The target is the head decoration protein from Roseobacteraceae.

Target sequence: MAFFADTILDAGLQYLRDKVNEMHITSAEATTYTEATSTLTLANKAAPALSAQADYGGAGAGRKVEVATFTDGTVTATGTGSHYALVDTVGLELVATGALSATQALTNGNPLSLTQALPLVLNDAVAI

Starting nanobody (VHH), numbered sequentially along the chain: EVQLVESGGGLVQAGGSLRLSCVASGIIIGGKPMAWYRQPPGNERDWVATIHKGLISYADSVKGRFTVSRDNAKNTLYLQMNSLEPEDTATYYCWDQSNDIWGQGTLVTVSS

Backbone model:
Amino acid sequence: MAFFADTILDAGLQYLRDKVNEMHITSAEATTYTEATSTLTLANKAAPALSAQADYGGAGAGRKVEVATFTDGTVTATGTGSHYALVDTVGLELVATGALSATQALTNGNPLSLTQALPLVLNDAVAI
Amino acid sequence: EVQLVESGGGLVQAGGSLRLSCVASGIIIGGKPMAWYRQPPGNERDWVATIHKGLISYADSVKGRFTVSRDNAKNTLYLQMNSLEPEDTATYYCWDQSNDIWGQGTLVTVSS
């Protein structure tokens, strides 16, 4: 069985915790910082909190951090959100993206809420 | 050896103001994600505000009344609390997200 030590996975997750200072909801998966923050963005949350590293999927399966819930995000364009993007606005870096579990209809002028913590998961190595 | 020490709590009349300080040692807090949380008596810890690389966010319940700031020369995080309400009564904690370190807390009591 292949594995990464939790210290390796947690080091990767620590980069997220140190770097990410803005979350976006986008209309498609962003592949660049500019796409995440301008071209595709429909909503954002400034300075989201990211939890400490924890087990994901049971002992030895993987590690996670979570974007904490919030109700104070800002919808900046009307559209259908399908993805999230996590960025570092100082380093101008797209740090992570993912699909939402379901698309979200967003209306400009409404607040953005995250009602369940969003897990950001690193899994163990796979055997090849 | 990372330590956060909150101060500035106390008893204040509704409508009043307090400024909380969180002095950090063992780390440099400039540019790092730092937050304020509060724990009302008999309740869970609630998020208040976060500052990270110049971006600041606030819980809806404090927005417009509370202001986070950071003085890098003093390695200190501040929470300015204005227009205080009895519902703001809680122990206030600062949190260093990167190291998962909490301060000891400072009690704020708002009387009506």
């Amino acid at each position: 069985m292949a594995f990464f030590a939790d210290t390796i996975l947690d080091a990767g997750l620590q980069y997220l915790r140190d770097k990410v200072n803005e979350m976006h909801i986008t209309s498609a998966e962003a592949t660049t910082y500019t796409e995440a923050t301008s071209t595709l963005t429909l909503a954002n949350k400034a300075a989201p909190a990211l939890s400490a590293q924890a087990d994901y999927g049971g002992a030895g399966a993987g590690r996670k951090v979570e974007v904490a819930t919030f109700t104070d995000g800002t919808v900046t364009a009307t559209g259908t959100g399908s993805h999230y993007a996590l960025v570092d606005t100082v380093g101008l870096e797209l740090v992570a993206t993912g699909a939402l579990s379901a698309t979200q209809a967003l209306t400009n002028g409404n607040p953005l809420s995250l009602t369940q913590a969003l897990p950001l998961v690193l899994n163990d190595a796979v055997a090849i | 050896e990372v330590q956060l020490v909150e101060s500035g709590g106390g008893l204040v009349q509704a409508g009043g103001s307090l400024r909380l300080s969180c002095v950090a040692s063992g780390i440099i807090i400039g540019g790092k994600p730092m937050a304020w949380y509060r724990q009302p008596p008999g309740n869970e810890r609630d998020w208040v505000a976060t500052i990270h690389k110049g971006l600041i966010s606030y819980a809806d319940s404090v927005k417009g009344r509370f202001t986070v700031s950071r003085d890098n020369a003093k390695n200190t995080l501040y929470l300015q609390m204005n227009s205080l309400e009895p519902e703001d009564t809680a122990t206030y904690y600062c949190w260093d997200q990167s190291n998962d370190i909490w301060g000891q807390g400072t009690l704020v009591t708002v009387s009506s």

All structures and binding effects described here are computed, not measured.

## Step 1: Across the three loops

Q: What happens when the nanobody takes P33→N, L55→R, Y58→F and D100→R together?

A: Predicted binding is far weaker, and no reliable pose emerges. In the starting design, L55 rests against target N21, E22 and A46, and D100 against target A52. P33 only grazes the target's R17 and D18, as Y58 does its D72. The long, positive arginines may fit poorly, but no single swap can be blamed.

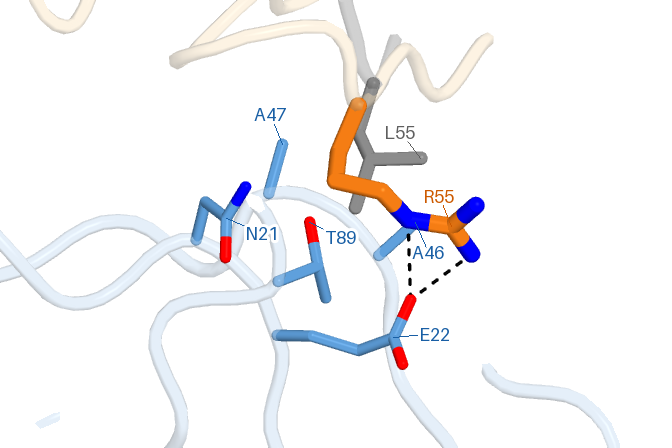
L55→R beside target N21, E22 and A46, with the old side chain gray, the new one orange and target residues blue. Throughout, dashed lines are the polar contacts of just the one model drawn; the description keeps to bonds found in a majority of the models.

## Step 2: Arginine at 57

Q: How does the starting design respond to S57→R in CDR2?

A: This swap is predicted to weaken binding severely. The small serine hydrogen-bonds to target K45 and to the backbone of A46 and A47, while the arginine variant has no dependable pose. A site so close to the target's backbone probably lacks room for a long side chain.

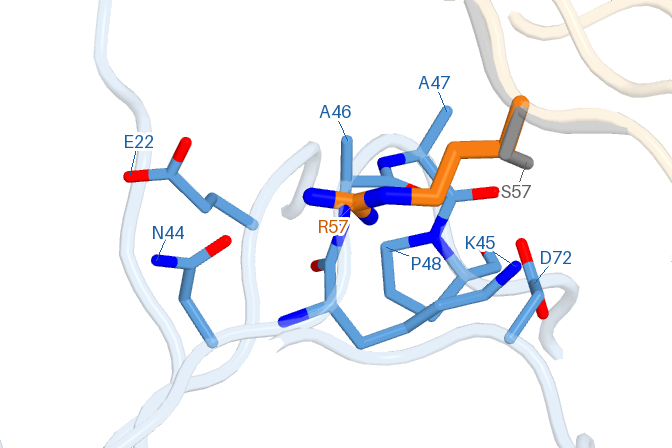
S57→R laid onto the earlier pose, near target K45, A46 and A47.

## Step 3: Alanine, arginine and phenylalanine

Q: What do P33→A, K53→R and Y58→F do together?

A: The variant comes out far behind in the prediction, with no convincing placement. Of the original residues, K53 in CDR2 is the most involved: it forms a salt bridge with target D88, hydrogen-bonds to the backbone of K19, and lies against N21 and V90. Arginine keeps the charge but has a broader tip that might not fit, though the other swaps could also be responsible.

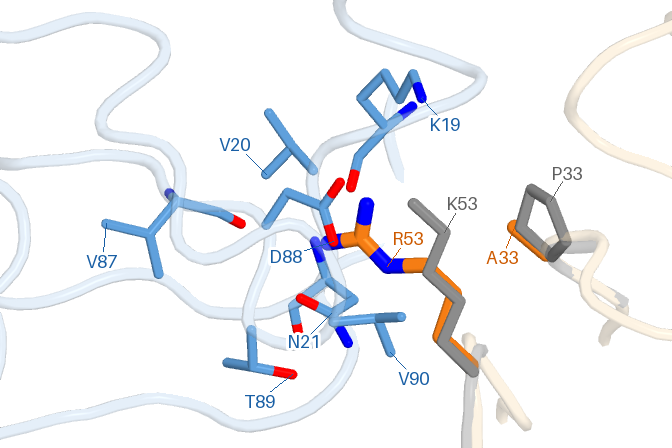
K53→R and P33→A laid onto the earlier pose, with target K19, N21, D88 and V90.

## Step 4: Phenylalanine at 57

Q: What is the effect of S57→F?

A: Predicted affinity decreases sharply, and the pose becomes uncertain. The ring cannot make serine's side-chain hydrogen bonds and needs much more space beside target K45, A46 and A47. Since charged arginine and nonpolar phenylalanine fare alike, size is the likely shared problem.

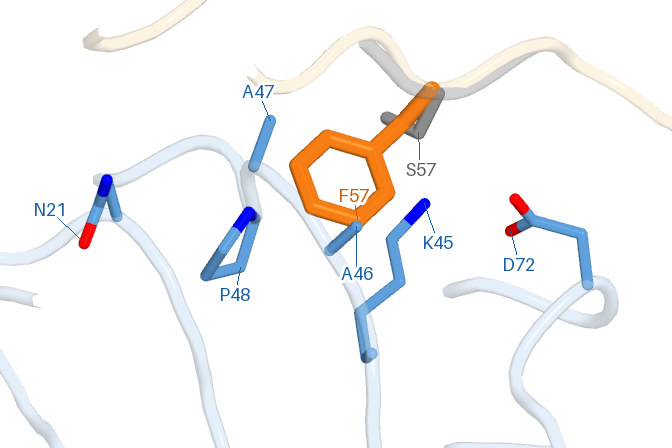
S57→F laid onto the earlier pose, beside target K45, A46 and A47.

## Step 5: Tyrosine at 52

Q: How does H52→Y, one ring for another in CDR2, fare?

A: It is predicted to be highly damaging. Histidine hydrogen-bonds to the backbone of target D18 and V20 while nestling against K19, V20 and N21. Tyrosine yields no trustworthy pose, plausibly because it is longer and lacks the ring nitrogens that let histidine bond at such close range.

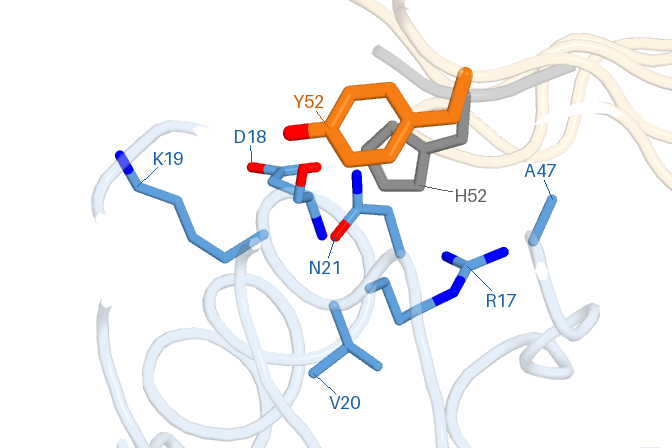
H52→Y laid onto the earlier pose, near target D18, K19, V20 and N21.

## Step 6: Proline at 57

Q: What does S57→P do?

A: It is predicted to strengthen binding, and the variant becomes the running best. Serine's hydrogen bonds give way to proline packing against target A46 and A47. Nearby, the nanobody's H52 loses touch with target K19, and its L55 with target E22. The gain despite these losses suggests that a compact, nonpolar ring suits the alanines, and proline may also stiffen the binder's backbone.

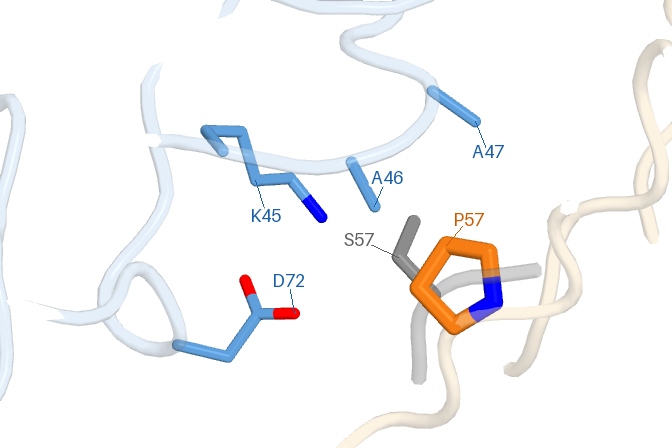
S57→P next to target K45, A46 and A47.

## Step 7: Methionine at 100

Q: With P57 in place, what comes of D100→M in CDR3?

A: Predicted binding is weaker, so aspartate stays. Methionine keeps the contact with target A52 and also reaches R17, but the nanobody's framework residue W47 loses its contact with target D72. A greasy side chain may be a poor neighbour for charged R17, or the binder may shift a little.

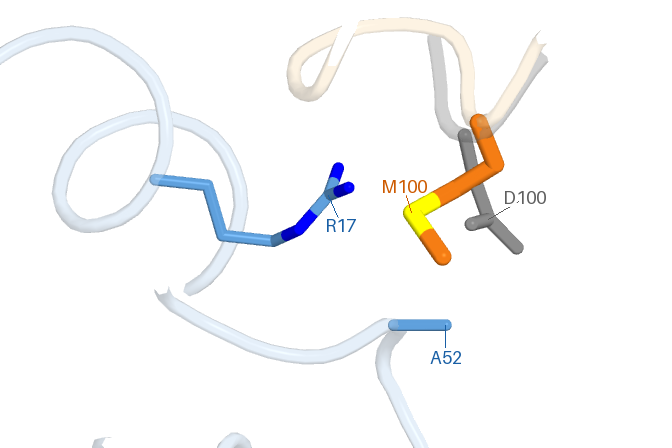
D100→M with target R17 and A52.

## Step 8: Positions 33, 98 and 100

Q: What if P33→R, S98→I and D100→M are combined?

A: Predicted affinity falls a long way, and no stable pose is found. S98 in CDR3 hydrogen-bonds to target D18 and, through its own backbone, to Q14 and R17. Isoleucine removes its hydroxyl, while arginine at 33 adds bulk near the same target stretch. Methionine alone is less harmful in the prediction, so one or both of these probably contribute.

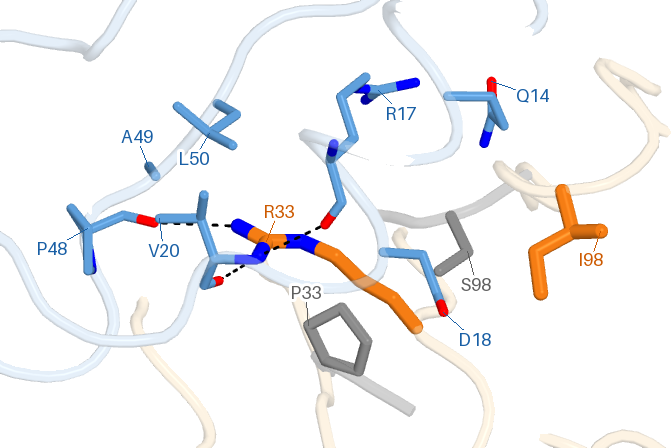
P33→R and S98→I near target Q14, R17 and D18.

## Step 9: Aspartate at 31

Q: How does G31→D in CDR1 affect the running best?

A: Predicted binding is about the same, and the swap is not kept. Neither glycine nor aspartate makes lasting contact with the target, which probably explains why the added charge matters so little.

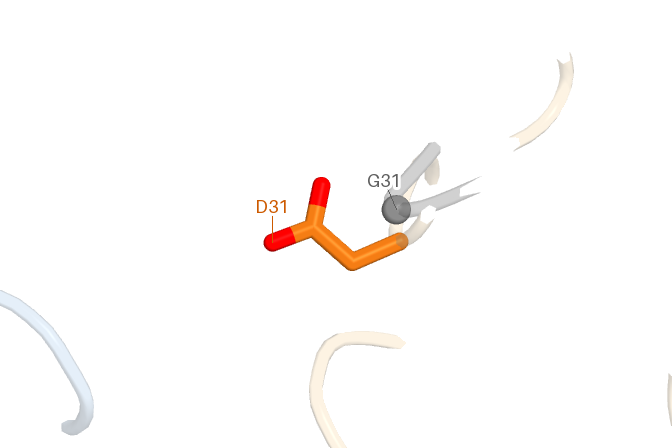
G31→D, with no target residue close enough to be drawn.

## Step 10: Serines and acids

Q: What follows from G30→S, G31→D, L55→E and D100→S?

A: The set comes out ahead in the prediction, and all four swaps enter the running best. Where leucine only leans on target N21 and A46, E55 hydrogen-bonds to N21 and packs against A46 and E22, despite sharing E22's negative charge. S100 trades contact with target A52 for a hydrogen bond to R17. Positions 30 and 31 remain off the interface. The new polar contacts are a plausible source of the gain, but neither is tested alone.

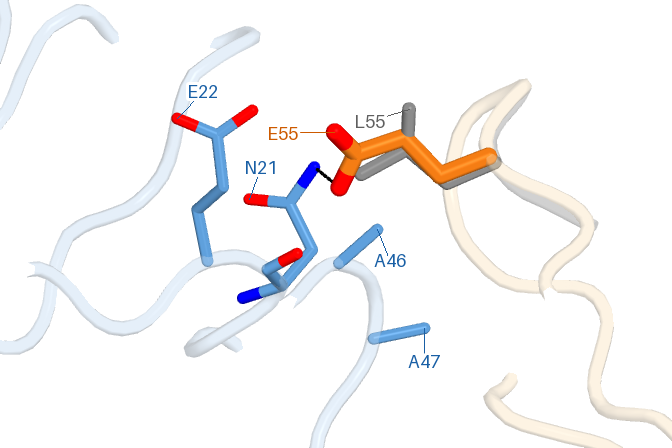
L55→E among target N21, E22 and A46.

## Step 11: Positions 52, 53 and 100

Q: How do H52→Y, K53→R and S100→D perform as a group?

A: They are predicted to weaken binding greatly, leaving no credible pose. The swaps replace the residues that bond to the target's backbone from D18 to V20, and remove the serine that bonds to R17. Tyrosine at 52 is already very damaging alone in the prediction, so this says little about the others.

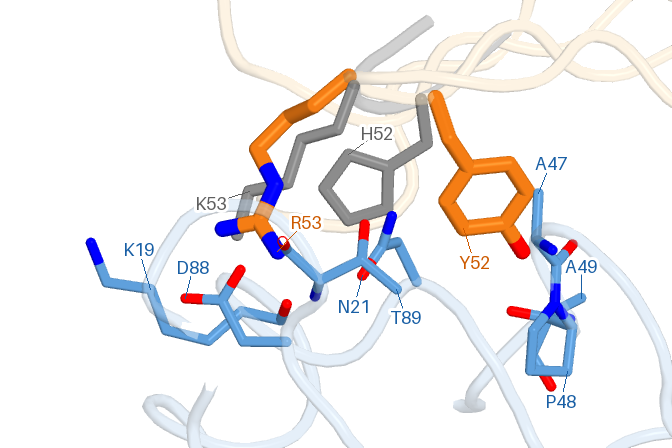
K53→R and H52→Y laid onto the earlier pose, near target K19, N21 and D88.

## Step 12: Arginine with three reversions

Q: What happens when K53→R accompanies E55→L, P57→S and S100→D?

A: Predicted binding is much weaker, with no well-defined pose. The reversions give up E55's hydrogen bond to target N21, P57's packing on A46 and A47, and S100's bond to R17. Yet they all restore residues of the starting design, which does find a pose. That casts suspicion on arginine's fit between target K19 and D88, without proving it.

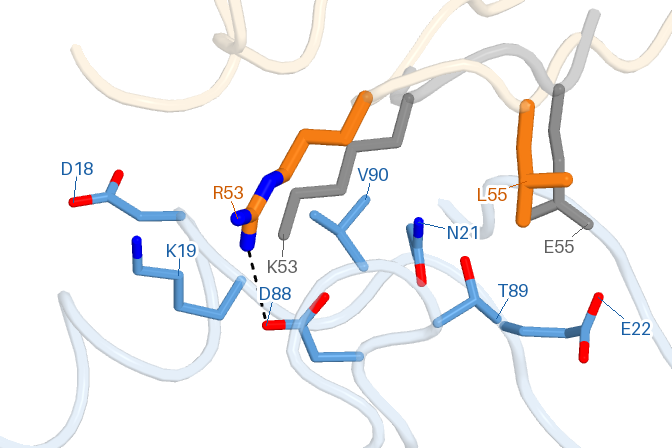
K53→R and E55→L with target K19, N21, E22 and D88.

## Step 13: Hydrophobic residues in CDR2

Q: What is the result of T50→M, K53→L and P57→Y?

A: This combination lands far behind in the prediction and cannot be placed reliably. T50 and P57 both sit against target A47, and both replacements are larger. Leucine at 53 cannot form the salt bridge to target D88. Any of these could matter, and tyrosine fits the pattern of bulky residues faring badly at 57.

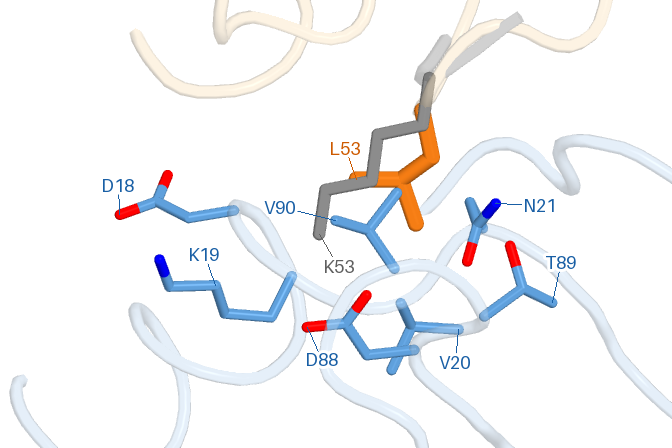
K53→L laid onto the earlier pose, near target K19, N21, D88 and V90.

## Step 14: Isoleucine at 95

Q: What does W95→I in CDR3 do on its own?

A: Predicted affinity decreases steeply, and the pose is no longer clear. Tryptophan only brushes target A49 and L50, so its contacts don't explain a loss this large. Its broad ring may support the nanobody's own binding loops.

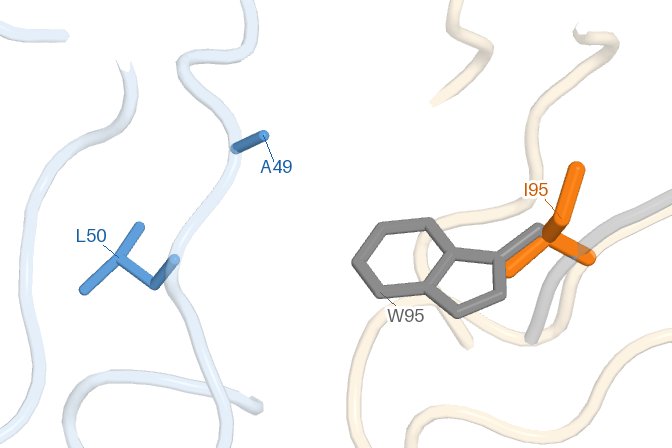
W95→I laid onto the earlier pose, beside target A49 and L50.

## Step 15: CDR2 and CDR3 together

Q: How does the design handle K53→S, Y58→R, W95→L and S98→K?

A: The set is predicted to be very damaging, and no firm pose results. It removes the lysine that pairs with target D88, the serine that bonds to D18, and the tryptophan near A49 and L50. Y58 has only a glancing contact with target D72. Given step 14, losing the tryptophan might be enough, but the effects cannot be separated.

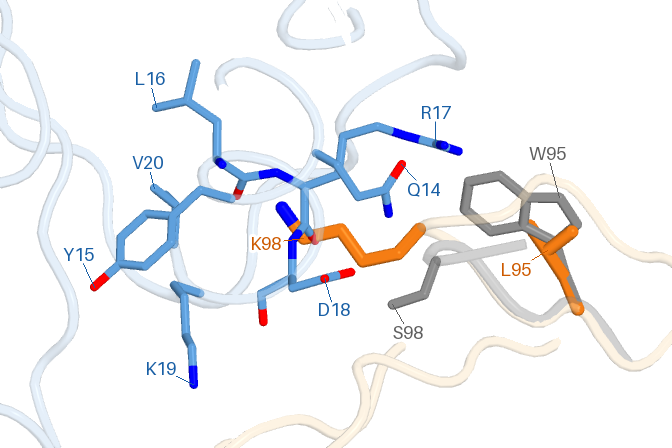
S98→K and W95→L laid onto the earlier pose, with target Q14, R17 and D18.

## Step 16: Threonine at 28

Q: What comes of I28→T in CDR1?

A: The swap is predicted to be tolerated, with no real change, and the running best keeps isoleucine. Neither residue has a persistent contact with the target, so making this spot more polar seems to leave the interface alone.

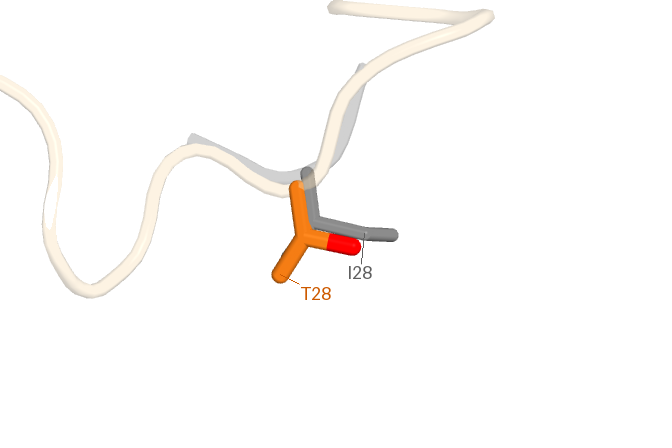
I28→T, with no target residue near enough to show.

## Step 17: Positions 32, 56 and 100

Q: Where do K32→R, I56→T and S100→D take the design?

A: Predicted affinity increases, and all three swaps join the running best. Positions 32 and 56 make no sustained target contact before or after. At 100, serine's hydrogen bond to target R17 goes, and aspartate rests against A52 again. These contacts don't account for the gain, though they suggest that serine's bond is dispensable.

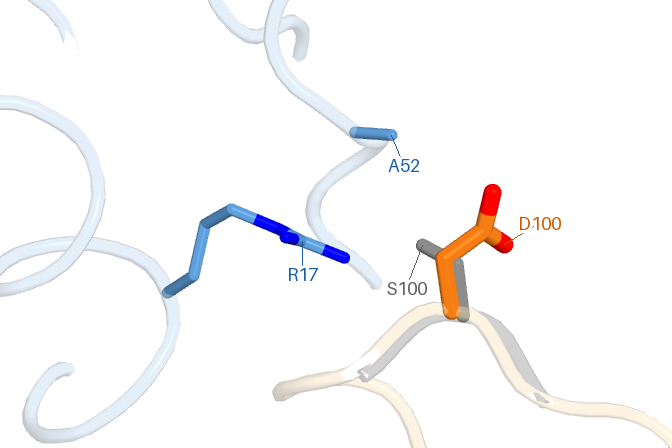
S100→D with target R17 and A52.

## Step 18: Asparagine at 58

Q: What is the effect of Y58→N in CDR2?

A: Predicted binding is essentially unchanged, so tyrosine remains. Both side chains merely skim target D72, suggesting that the aromatic ring adds little at this edge of the interface.

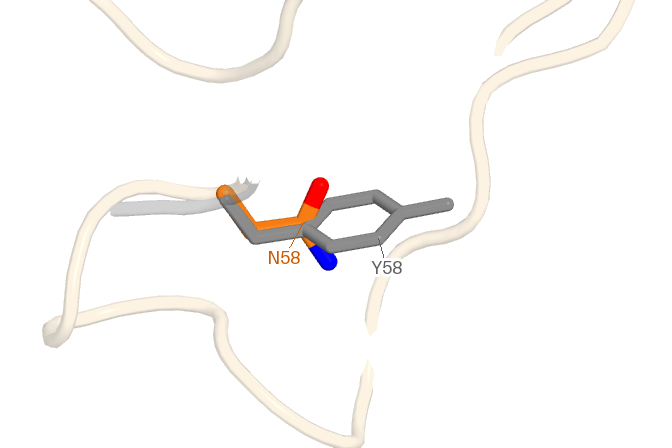
Y58→N, with no target residue within drawing range.

## Step 19: Tyrosine and glutamates

Q: What do E55→Y, Q97→E and S98→E do together?

A: They are predicted to weaken binding drastically, with no reliable pose. Q97 hydrogen-bonds to the backbone of target R17 and L50 and lies against A49 and L50. Glutamate has a similar shape but cannot donate a side-chain hydrogen bond. E98 would bring negative charge toward target D18, and Y55 replaces the partner of target N21. Each is a possible cause.

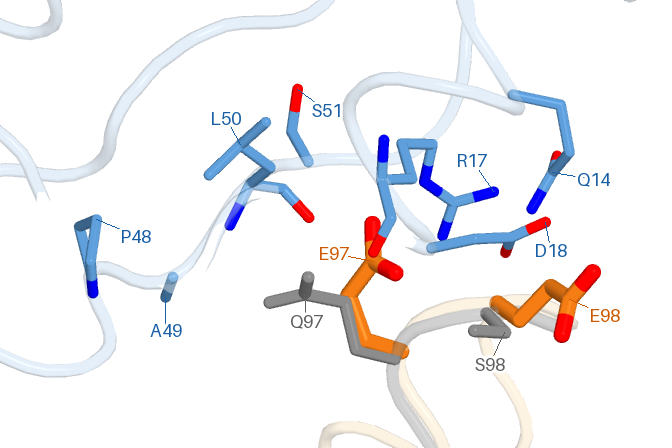
Q97→E and S98→E laid onto the earlier pose, near target Q14, R17, D18 and L50.

## What this target wants

The overall best is the design from step 17, carrying G30→S, G31→D, K32→R, L55→E, I56→T and S57→P. Its predicted binding is far stronger than the starting design's, and its interface is modelled with confidence.

Final sequence: EVQLVESGGGLVQAGGSLRLSCVASGIIISDRPMAWYRQPPGNERDWVATIHKGETPYADSVKGRFTVSRDNAKNTLYLQMNSLEPEDTATYYCWDQSNDIWGQGTLVTVSS

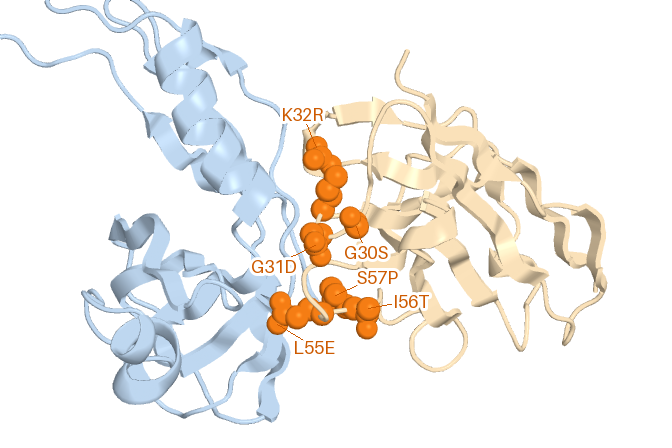
The whole final complex, with the target pale blue, the binder pale orange and side chains that differ from the start as orange spheres.

The predictions favor a closely fitting CDR2. Histidine at 52 bonds to the backbone of target D18 and V20, and lysine at 53 reaches target D88, although lysine is never swapped alone. Position 57 wants a compact residue against target A46 and A47, with proline ahead of serine. Glutamate at 55 offers a hydrogen bond to target N21. The nanobody's T50 and W47 add packing on target A47 and D72, respectively.

In CDR3, the favored designs keep tryptophan at 95, which ends up against target A49. They also keep the neutral, polar Q97 and S98, which bond to target Q14, R17, D18 and L50. Position 100 does well with aspartate or serine. Binder positions 28, 31 and 58 appear forgiving.

The clearest things to avoid, by these predictions, are bulk at 57, tyrosine at 52, isoleucine in place of W95 and, less severely, methionine at 100. Replacing K53, Q97 or S98 also looks risky, though that evidence comes only from combined swaps.